Scientist: How does a nanobody grip a surface where tyrosines and a histidine sit among acidic side chains and an arginine? It has to cover the rings without stranding the charges. The target is a Bacillaceae nucleotidyltransferase: MKNNSVQQPNLASSDRNDILAYLKHIIKDELKENACNVYLFGSWARNEEKRTSDIDIAIDSKNILSEKCWVEISERIEESYLPYRVDIINLSNTSEAIKEKVMKEGILWKD

The starting nanobody, numbered sequentially rather than by an antibody scheme, is: QVQLVESGGGPVEAGGSLRLSCAASGRDFRFYAMAWFRQAPGKEREFLSVLSPLGNSTSIADSVKGRFTMSRDPAKITVYLQMNGLKPEDTAVYYCAANLKVPRSRPTLSGEYDDWGQGTQVTVSS

The predicted pose of the binder on its target:
Amino acid sequence: MKNNSVQQPNLASSDRNDILAYLKHIIKDELKENACNVYLFGSWARNEEKRTSDIDIAIDSKNILSEKCWVEISERIEESYLPYRVDIINLSNTSEAIKEKVMKEGILWKD
Amino acid sequence: QVQLVESGGGPVEAGGSLRLSCAASGRDFRFYAMAWFRQAPGKEREFLSVLSPLGNSTSIADSVKGRFTMSRDPAKITVYLQMNGLKPEDTAVYYCAANLKVPRSRPTLSGEYDDWGQGTQVTVSS
């Protein structure tokens, strides 16, 4: 591979609803064989995001997801066209404060 | 079951224009990276253009920049390659490709695309 000079397309000009729909689709595709709940929370769930705001995602899985599974979803998102960082947390292994935040403001994306 | 079908190829005189179409079926391609490639006889498959998921942004190879434009019909699952100022060296089979998982860092690599059409022949006479 020698000098890929083609500028990569990105989604920086997309509206927030399109960004969220794209991320939701990636996550649902990656987790389609898993029994789990997925929530959007944080500033993007509250319509308070800034351009530097991470997108916060919580996963609550009935069956323990393997370390490989967590790595694969993270890698898929990092290699995607999203122009935002995405923080993915395991809801079963997080603070009670975060669990309460997700319960209060979380938007269900997958069940 | 994903199917991509190219059309719009054919013979054209140098300096002319063609518009290639790629009709997608079987899935919601809104979230796929969609790309055009071409392959001339005896040469490797060459990247031409990629349309981002959601259809908001394109990148185009320097070799065809200013002459070729990729676009999408927002009402249909169809992408287009508008080709202007055609030259004999543009003679090739043109392919449409798609994948949900194309890494943004490697959209020019044909191996990153799982779904391919059969191709449509473009022949540019001098």
């Amino acid at each position: 591979m020698k000098n890929n000079s083609v500028q990569q397309p990105n989604l920086a000009s997309s509206d927030r609803n399109d960004i969220l729909a794209y991320l939701k689709h990636i996550i649902k595709d990656e987790l389609k064989e898993n029994a789990c709940n997925v929530y959007l929370f944080g500033s993007w769930a509250r319509n308070e995001e800034k351009r530097t705001s991470d997108i916060d995602i919580a996963i609550d899985s009935k069956n323990i997801l393997s370390e490989k599974c967590w790595v694969e979803i993270s890698e898929r998102i990092e290699e995607s066209y999203l122009p935002y960082r995405v923080d993915i947390i395991n809801l079963s292994n997080t603070s009670e404060a975060i669990k309460e935040k997700v319960m209060k403001e979380g938007i269900l994306w997958k069940d | 079951q994903v199917q991509l079908v190219e059309s719009g190829g054919g013979p054209v005189e140098a300096g002319g224009s063609l518009r290639l179409s790629c009709a997608a079926s079987g899935r919601d391609f809104r979230f796929y990276a969609m790309a055009w490639f071409r392959q001339a006889p005896g040469k490797e498959r060459e990247f031409l253009s990629v349309l981002s998921p959601l259809g908001n942004s394109t990148s185009i190879a320097d070799s065809v920049k200013g002459r070729f434009t990729m676009s999408r019909d927002p009402a249909k699952i169809t992408v287009y390659l508008q080709m202007n100022g055609l030259k004999p060296e543009d003679t090739a089979v043109y392919y449409c490709a798609a994948n949900l998982k194309v890494p943004r860092s490697r959209p020019t690599l044909s191996g990153e695309y799982d779904d391919w059409g059969q191709g449509t022949q473009v022949t540019v006479s001098s």

Colleague: Every structure and binding change here is a computed prediction, with nothing measured.

Scientist: Suppose the binder takes p.Ala33Leu/p.Pro53Val/p.Lys101Trp. Ala33 rests on target Tyr81, Pro53 on Tyr22 and Tyr81, and Lys101 pairs with target Glu30 beside Arg76. Would that be an upgrade?

Colleague: No, a large predicted downgrade, with no reliable pose. Crowding at Tyr81 or the lost salt bridge could be responsible.

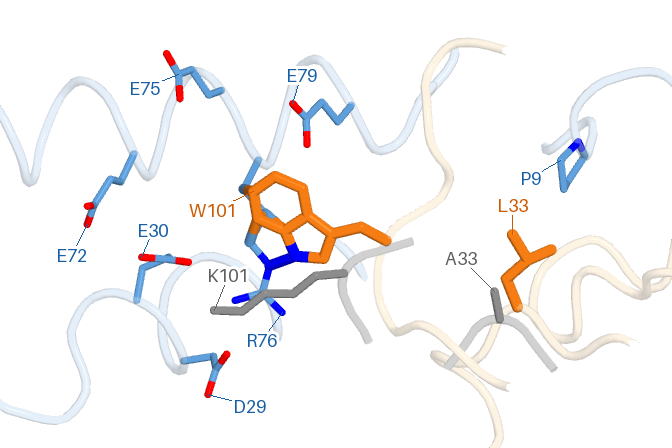
Binder p.Lys101Trp and p.Ala33Leu near target Asp29, Glu30 and Arg76, with old side chains gray, new ones orange and target residues blue. Only one of the repeated predictions is pictured each time, with dashes for its possible hydrogen bonds; a bond that most other predictions lack is treated as absent in the text.

Scientist: Does p.Phe31Tyr/p.Ser52Gly/p.Leu54Arg enhance binding? In the target, Phe31 contacts Ala21, Tyr22 and His25; Ser52 meets Pro9 and Tyr81; Leu54 meets Leu11 and Asp18.

Colleague: No, it sharply reduces predicted binding, and the placement becomes uncertain. Added polarity may suit these packing positions poorly.

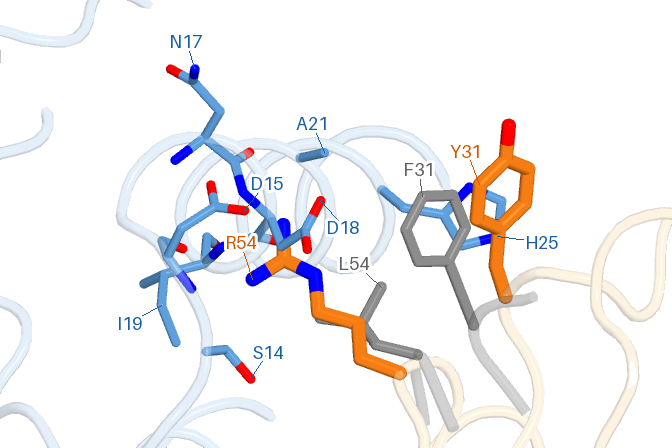
p.Leu54Arg and p.Phe31Tyr near target Asp18, Ala21 and His25.

Scientist: What's the verdict on p.Pro53His/p.Ser57Asp/p.Arg104Lys? Pro53 sits against both target tyrosines and Ser57 against target Pro9. Arg104 hydrogen-bonds to the target backbone from Glu78 to Ser80 and leans on Tyr81.

Colleague: Very unfavourable, with much weaker predicted binding and no dependable pose. Lysine keeps the charge, but probably cannot reproduce arginine's spread of hydrogen bonds.

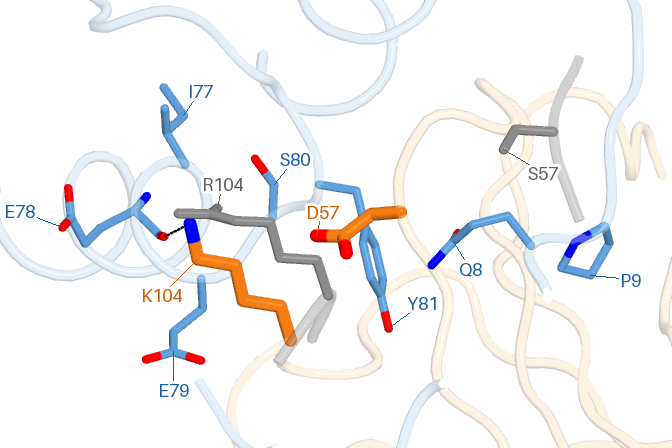
p.Arg104Lys and p.Ser57Asp near target Pro9 and Glu78 to Tyr81.

Scientist: Assume p.Leu54Tyr/p.Ser59Asn/p.Leu100Asn. Leu54 touches target Leu11 and Asp18, Ser59 bonds to the target's Gln7 backbone, and Leu100 lies on target His25 and Asp29. Is binding predicted to drop?

Colleague: Yes, it is predicted to drop. The binder shifts: Tyr54 meets target Asp18 and Tyr22, and Asn100 hydrogen-bonds to target His25 and, through backbone, Arg76. Asn59 loses contact and Ala33 leaves target Tyr81, which may outweigh those gains.

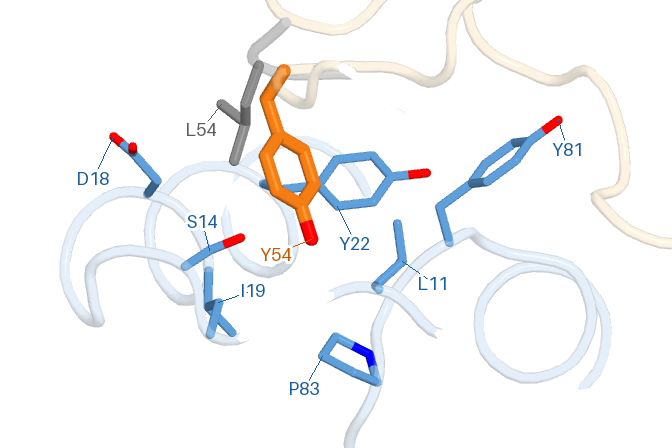
p.Leu54Tyr near target Leu11, Asp18 and Tyr22.

Scientist: Describe p.Arg104Gly/p.Ser105Lys/p.Pro107Gly. Arg104 holds the target's Glu78 to Tyr81 stretch, Ser105 bonds to target Glu79, and Pro107 grazes Tyr81.

Colleague: Decline, predicted to be steep, with no trustworthy pose. The glycines plausibly loosen the binder's CDR3 loop while removing arginine's side-chain bonds.

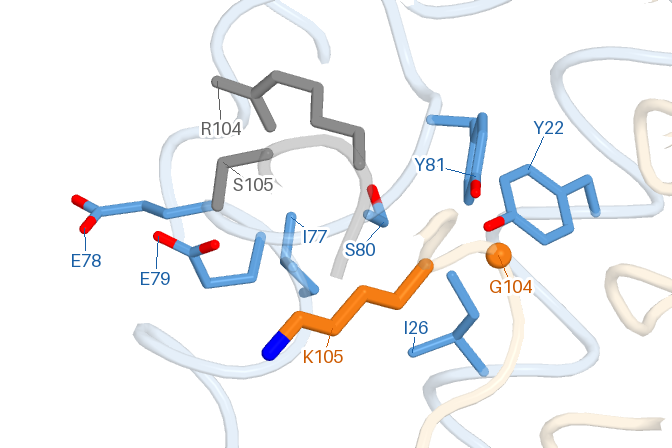
p.Arg104Gly and p.Ser105Lys near target Glu78 to Tyr81.

Scientist: How does p.Lys101Arg/p.Arg104Lys/p.Thr108Ile look? Lys101 pairs with target Glu30, Arg104 bonds to the target backbone, and Thr108 touches target Asn4 and Val6.

Colleague: Poor; predicted binding deteriorates. On the target, Arg101 only brushes Arg76, Lys104 merely rests on Glu79, and Ile108 keeps just Val6. With the salt bridge and backbone bonds gone, preserving charge seems insufficient.

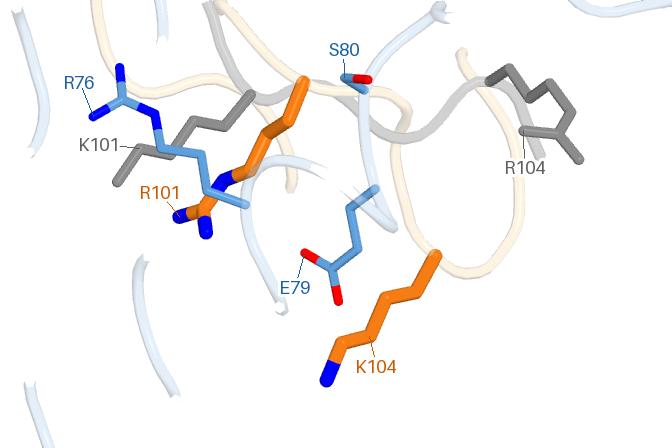
p.Arg104Lys and p.Lys101Arg near target Arg76, Glu79 and Ser80.

Scientist: Would p.Phe31Trp/p.Ala33Pro/p.Ser57Lys be an upgrade? Phe31 covers target Ala21, Tyr22 and His25, Ala33 meets target Tyr81, and Ser57 meets target Pro9.

Colleague: No, a severe predicted downgrade, without a credible pose. Tryptophan may be too bulky, or proline may distort the binder's backbone.

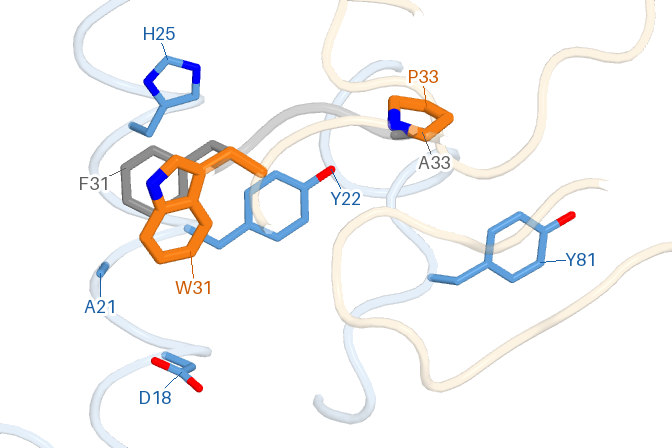
p.Phe31Trp and p.Ala33Pro near target Tyr22, His25 and Tyr81.

Scientist: Does p.Phe31Leu/p.Val50Thr/p.Ser59Lys enhance binding? Phe31 lies against the target helix around Tyr22, Val50 against target Pro9, and Ser59 bonds to the target's Gln7 backbone.

Colleague: No, predicted binding falls heavily. The pose is too uncertain for contacts to explain why.

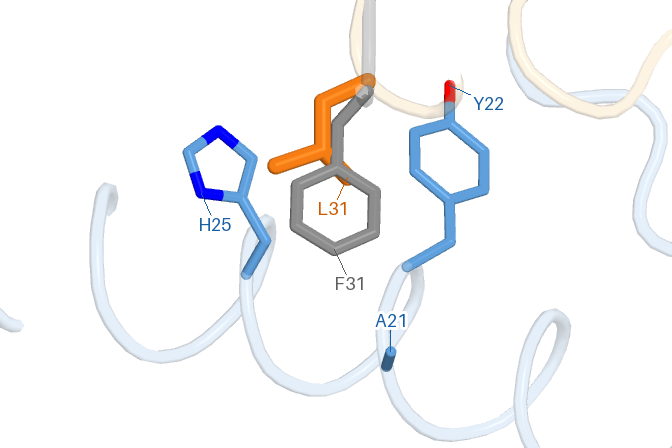
p.Phe31Leu near target Ala21, Tyr22 and His25.

Scientist: Your verdict on p.Pro53Ile/p.Leu54Gly/p.Arg104Ile? Pro53 contacts target Tyr22 and Tyr81, Leu54 target Leu11 and Asp18, and Arg104 the target backbone around Glu79.

Colleague: Strongly unfavourable for predicted binding, and no pose is convincing. Isoleucine's side chain cannot hydrogen-bond and glycine offers little packing, so several supports may go together.

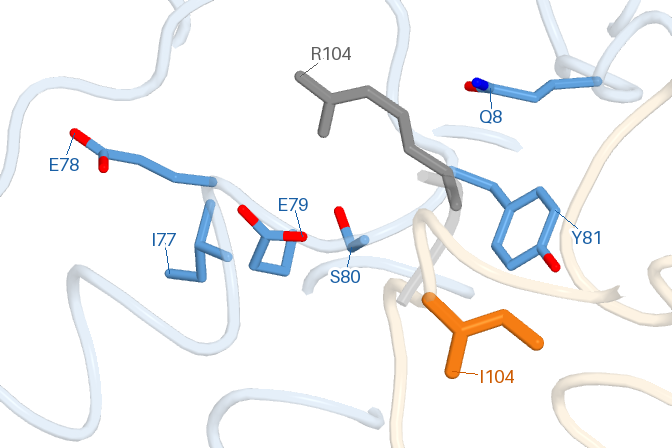
p.Arg104Ile near target Glu78 to Tyr81.

Scientist: Assume p.Phe31Tyr/p.Leu54Asp/p.Pro103Gly, where Phe31 meets target Ala21, Tyr22 and His25, Leu54 target Leu11 and Asp18, and Pro103 target Glu79. Is a drop predicted?

Colleague: Yes, a large one, leaving the binder's position unresolved. Repulsion between binder Asp54 and target Asp18 is one possible cause.

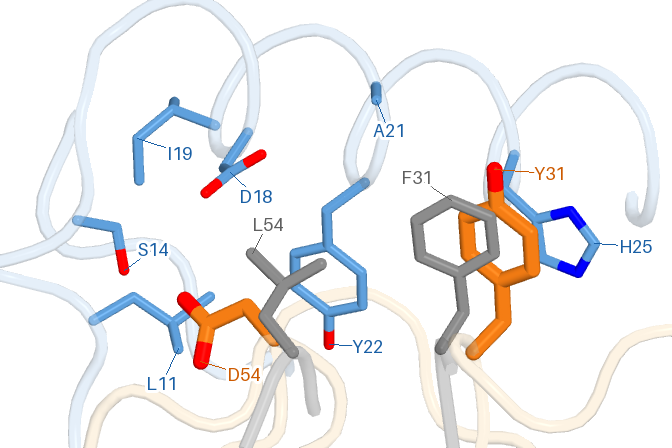
p.Phe31Tyr and p.Leu54Asp near target Asp18, Tyr22 and His25.

Scientist: A verdict on p.Ser52Pro/p.Ser57Pro/p.Pro103Gly? Both serines touch target Pro9, Ser52 also meets target Tyr81, and Pro103 rests on target Glu79.

Colleague: Decline, by prediction. Pro52 keeps both contacts, but Pro57 loses hold and Gly103 only skims target Glu79 and Tyr81. The thinner packing probably costs something.

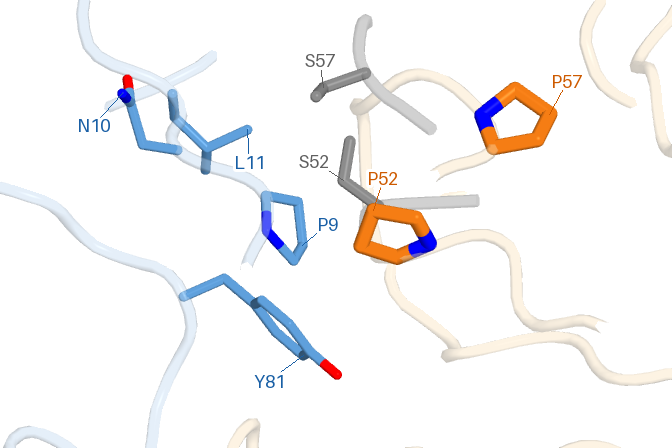
p.Ser52Pro and p.Ser57Pro near target Pro9 and Tyr81.

Scientist: How does p.Phe31Leu/p.Pro53Glu/p.Pro103Asn look? Phe31 and Pro53 share target Tyr22, Pro53 also touches target Tyr81, and Pro103 meets target Glu79.

Colleague: Very poor; predicted binding deteriorates badly, with no settled pose. A carboxylate may fit badly against the tyrosines, and losing both prolines could slacken the loops.

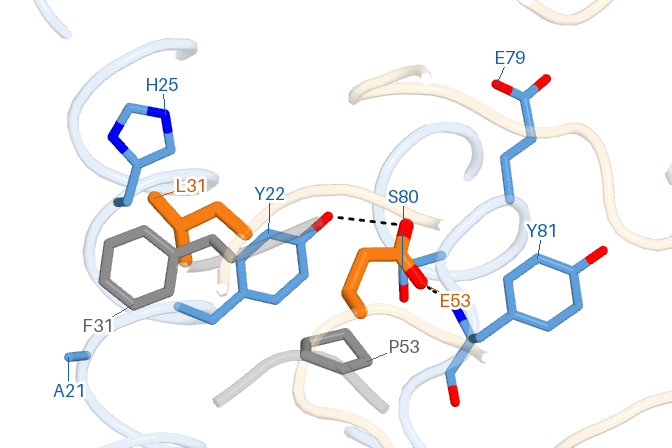
p.Phe31Leu and p.Pro53Glu near target Tyr22, His25 and Tyr81.

Scientist: Suppose we take p.Ser52Ala/p.Leu100Asp/p.Ser110Pro. Ser52 touches target Pro9 and Tyr81, Leu100 lies on target His25 and Asp29, and Ser110 has no stable contact. An upgrade?

Colleague: Yes, a large predicted upgrade, and all three substitutions enter the current lead. Ala52 keeps its contacts, and Pro110 stays off the target. Asp100 forms a salt bridge and a backbone hydrogen bond with target Arg76 and bonds to His25, apparently outweighing the like charge of target Asp29. Binder Arg104 and Ser105 also gain contacts with target Glu79. The salt bridge is an attractive explanation, but Asp100 is not isolated.

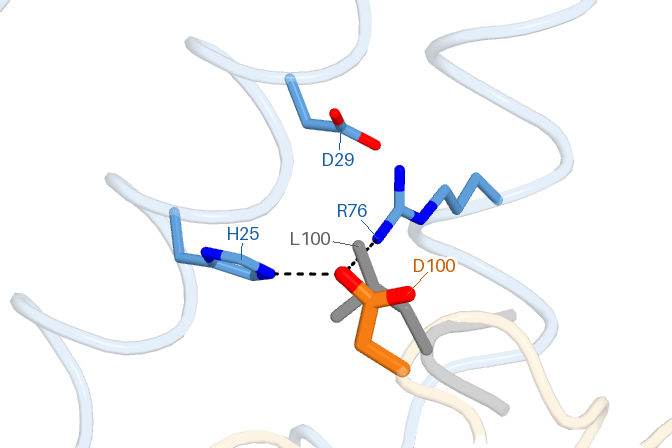
p.Leu100Asp near target His25, Asp29 and Arg76.

Scientist: Does p.Phe31Val/p.Leu54Ile/p.Ser105Gln enhance that lead's binding? Phe31 meets target Ala21, Tyr22 and His25, Leu54 target Leu11, Asp18 and Tyr22, and Ser105 bonds to target Glu79.

Colleague: No, predicted binding is essentially unaltered, so the lead stands. Val31 keeps target Tyr22 and His25, while Ile54 trades target Leu11 for Tyr81. Gln105 lets go, but binder Arg106 pairs with target Glu79, perhaps compensating. Evidently position 31 can do without a ring in this setting.

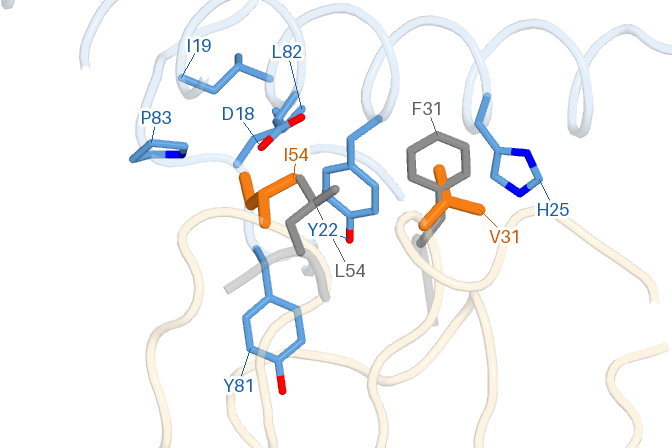
p.Leu54Ile and p.Phe31Val near target Asp18, Tyr22, His25 and Tyr81.

Scientist: What's the verdict on p.Met34Tyr/p.Thr58Val/p.Glu112Val? Thr58 grazes target Pro9, and the others make no lasting contact.

Colleague: Favourable: predicted binding improves, and all three join the current lead. None of the new residues steadily touches the target, though binder Asp28 now meets target His25 and Arg104 gains a backbone bond to target Glu79. The effect may be indirect, through loop shape; the contacts leave it unexplained.

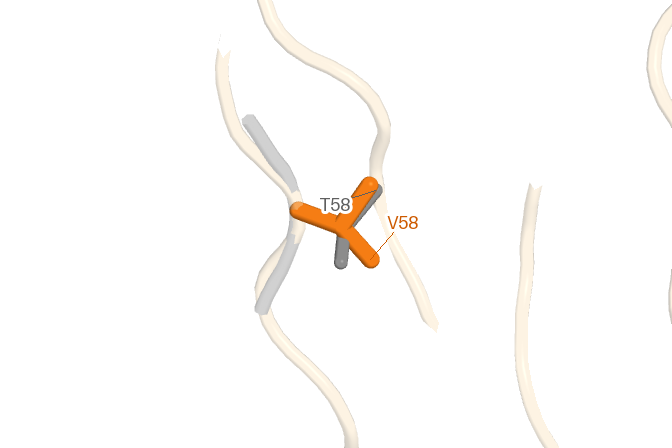
p.Thr58Val, with no target residue close enough to draw.

Scientist: Assume p.Asp100Asn/p.Pro107Leu/p.Val112Gly. Asp100 engages target His25 and Arg76, Pro107 brushes target Tyr81, and Val112 is off the interface. Is binding predicted to drop?

Colleague: Yes, it is predicted to drop sharply. Asn100 still hydrogen-bonds to target Arg76, but loses the salt bridge and the His25 bond. Leu107 makes only glancing contacts, and Gly112 has no steady ones. Binder Lys101 switches from target Asp29 to Glu30, and Arg104 loses its bond to the target's Leu82 backbone. This suggests the charge at 100 matters, although the other substitutions could contribute.

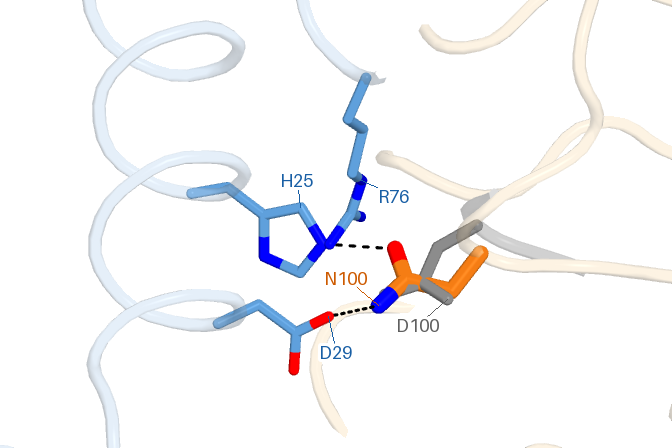
p.Asp100Asn near target His25, Asp29 and Arg76.

Scientist: And p.Arg30Gln/p.Pro53Asn/p.Ser105Asn? Arg30 pairs with target Asp18, Pro53 touches both target tyrosines, and Ser105 bonds to target Glu79.

Colleague: Decline, and a large one in the prediction. The binder shifts, Gln30 and Asn105 disengage, and Asn53 keeps only target Tyr22. Since losing the Ser105 bonds was tolerated earlier, the missing salt bridge and proline are likelier causes.

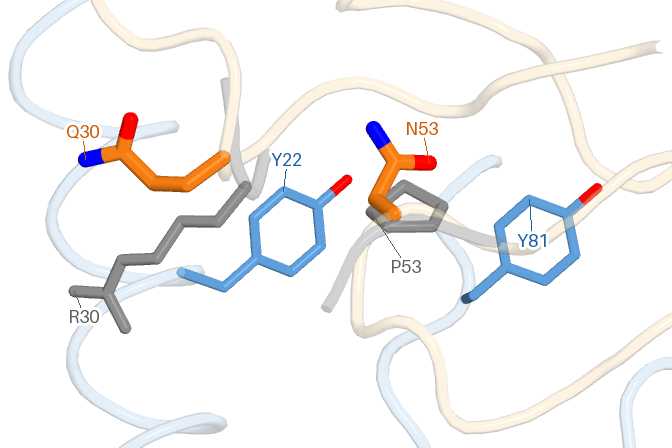
p.Pro53Asn and p.Arg30Gln, with target Tyr22 and Tyr81.

Scientist: Which design is best overall?

Colleague: The one carrying p.Met34Tyr/p.Ser52Ala/p.Thr58Val/p.Leu100Asp/p.Ser110Pro/p.Glu112Val. It is predicted to bind far better than the start, with a confidently modelled interface: QVQLVESGGGPVEAGGSLRLSCAASGRDFRFYAYAWFRQAPGKEREFLSVLAPLGNSVSIADSVKGRFTMSRDPAKITVYLQMNGLKPEDTAVYYCAANDKVPRSRPTLPGVYDDWGQGTQVTVSS

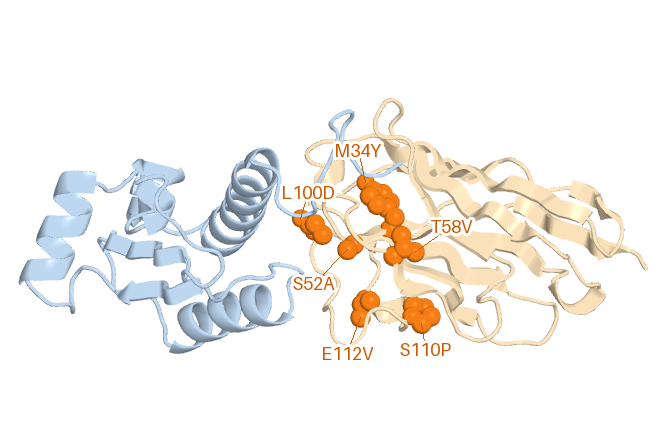
The final complex, target pale blue and binder pale orange, with side chains that differ from the start as orange spheres.

Scientist: So what does this target want from a binder?

Colleague: The predictions favor nonpolar packing supported by well-placed charges. Binder Phe31, Ala52, Pro53 and Leu54 cover the patch formed by target Asp18, Ala21, Tyr22, His25 and Tyr81, with valine at 31 and isoleucine at 54 tolerated in one combination. Binder Arg30 pairs with target Asp18, Asp100 with Arg76, and Lys101 with Asp29. Binder Arg104 bonds to the target backbone at Glu79, Ser80 and Leu82, while Pro103 and the more replaceable Ser105 meet target Glu79.

The predictions disfavor replacing Pro53, Pro103 or Arg104, even with lysine for the arginine, as well as neutralizing Asp100, enlarging Phe31 or putting a charge at 54. Every variant changes several residues at once, so these preferences remain inferences.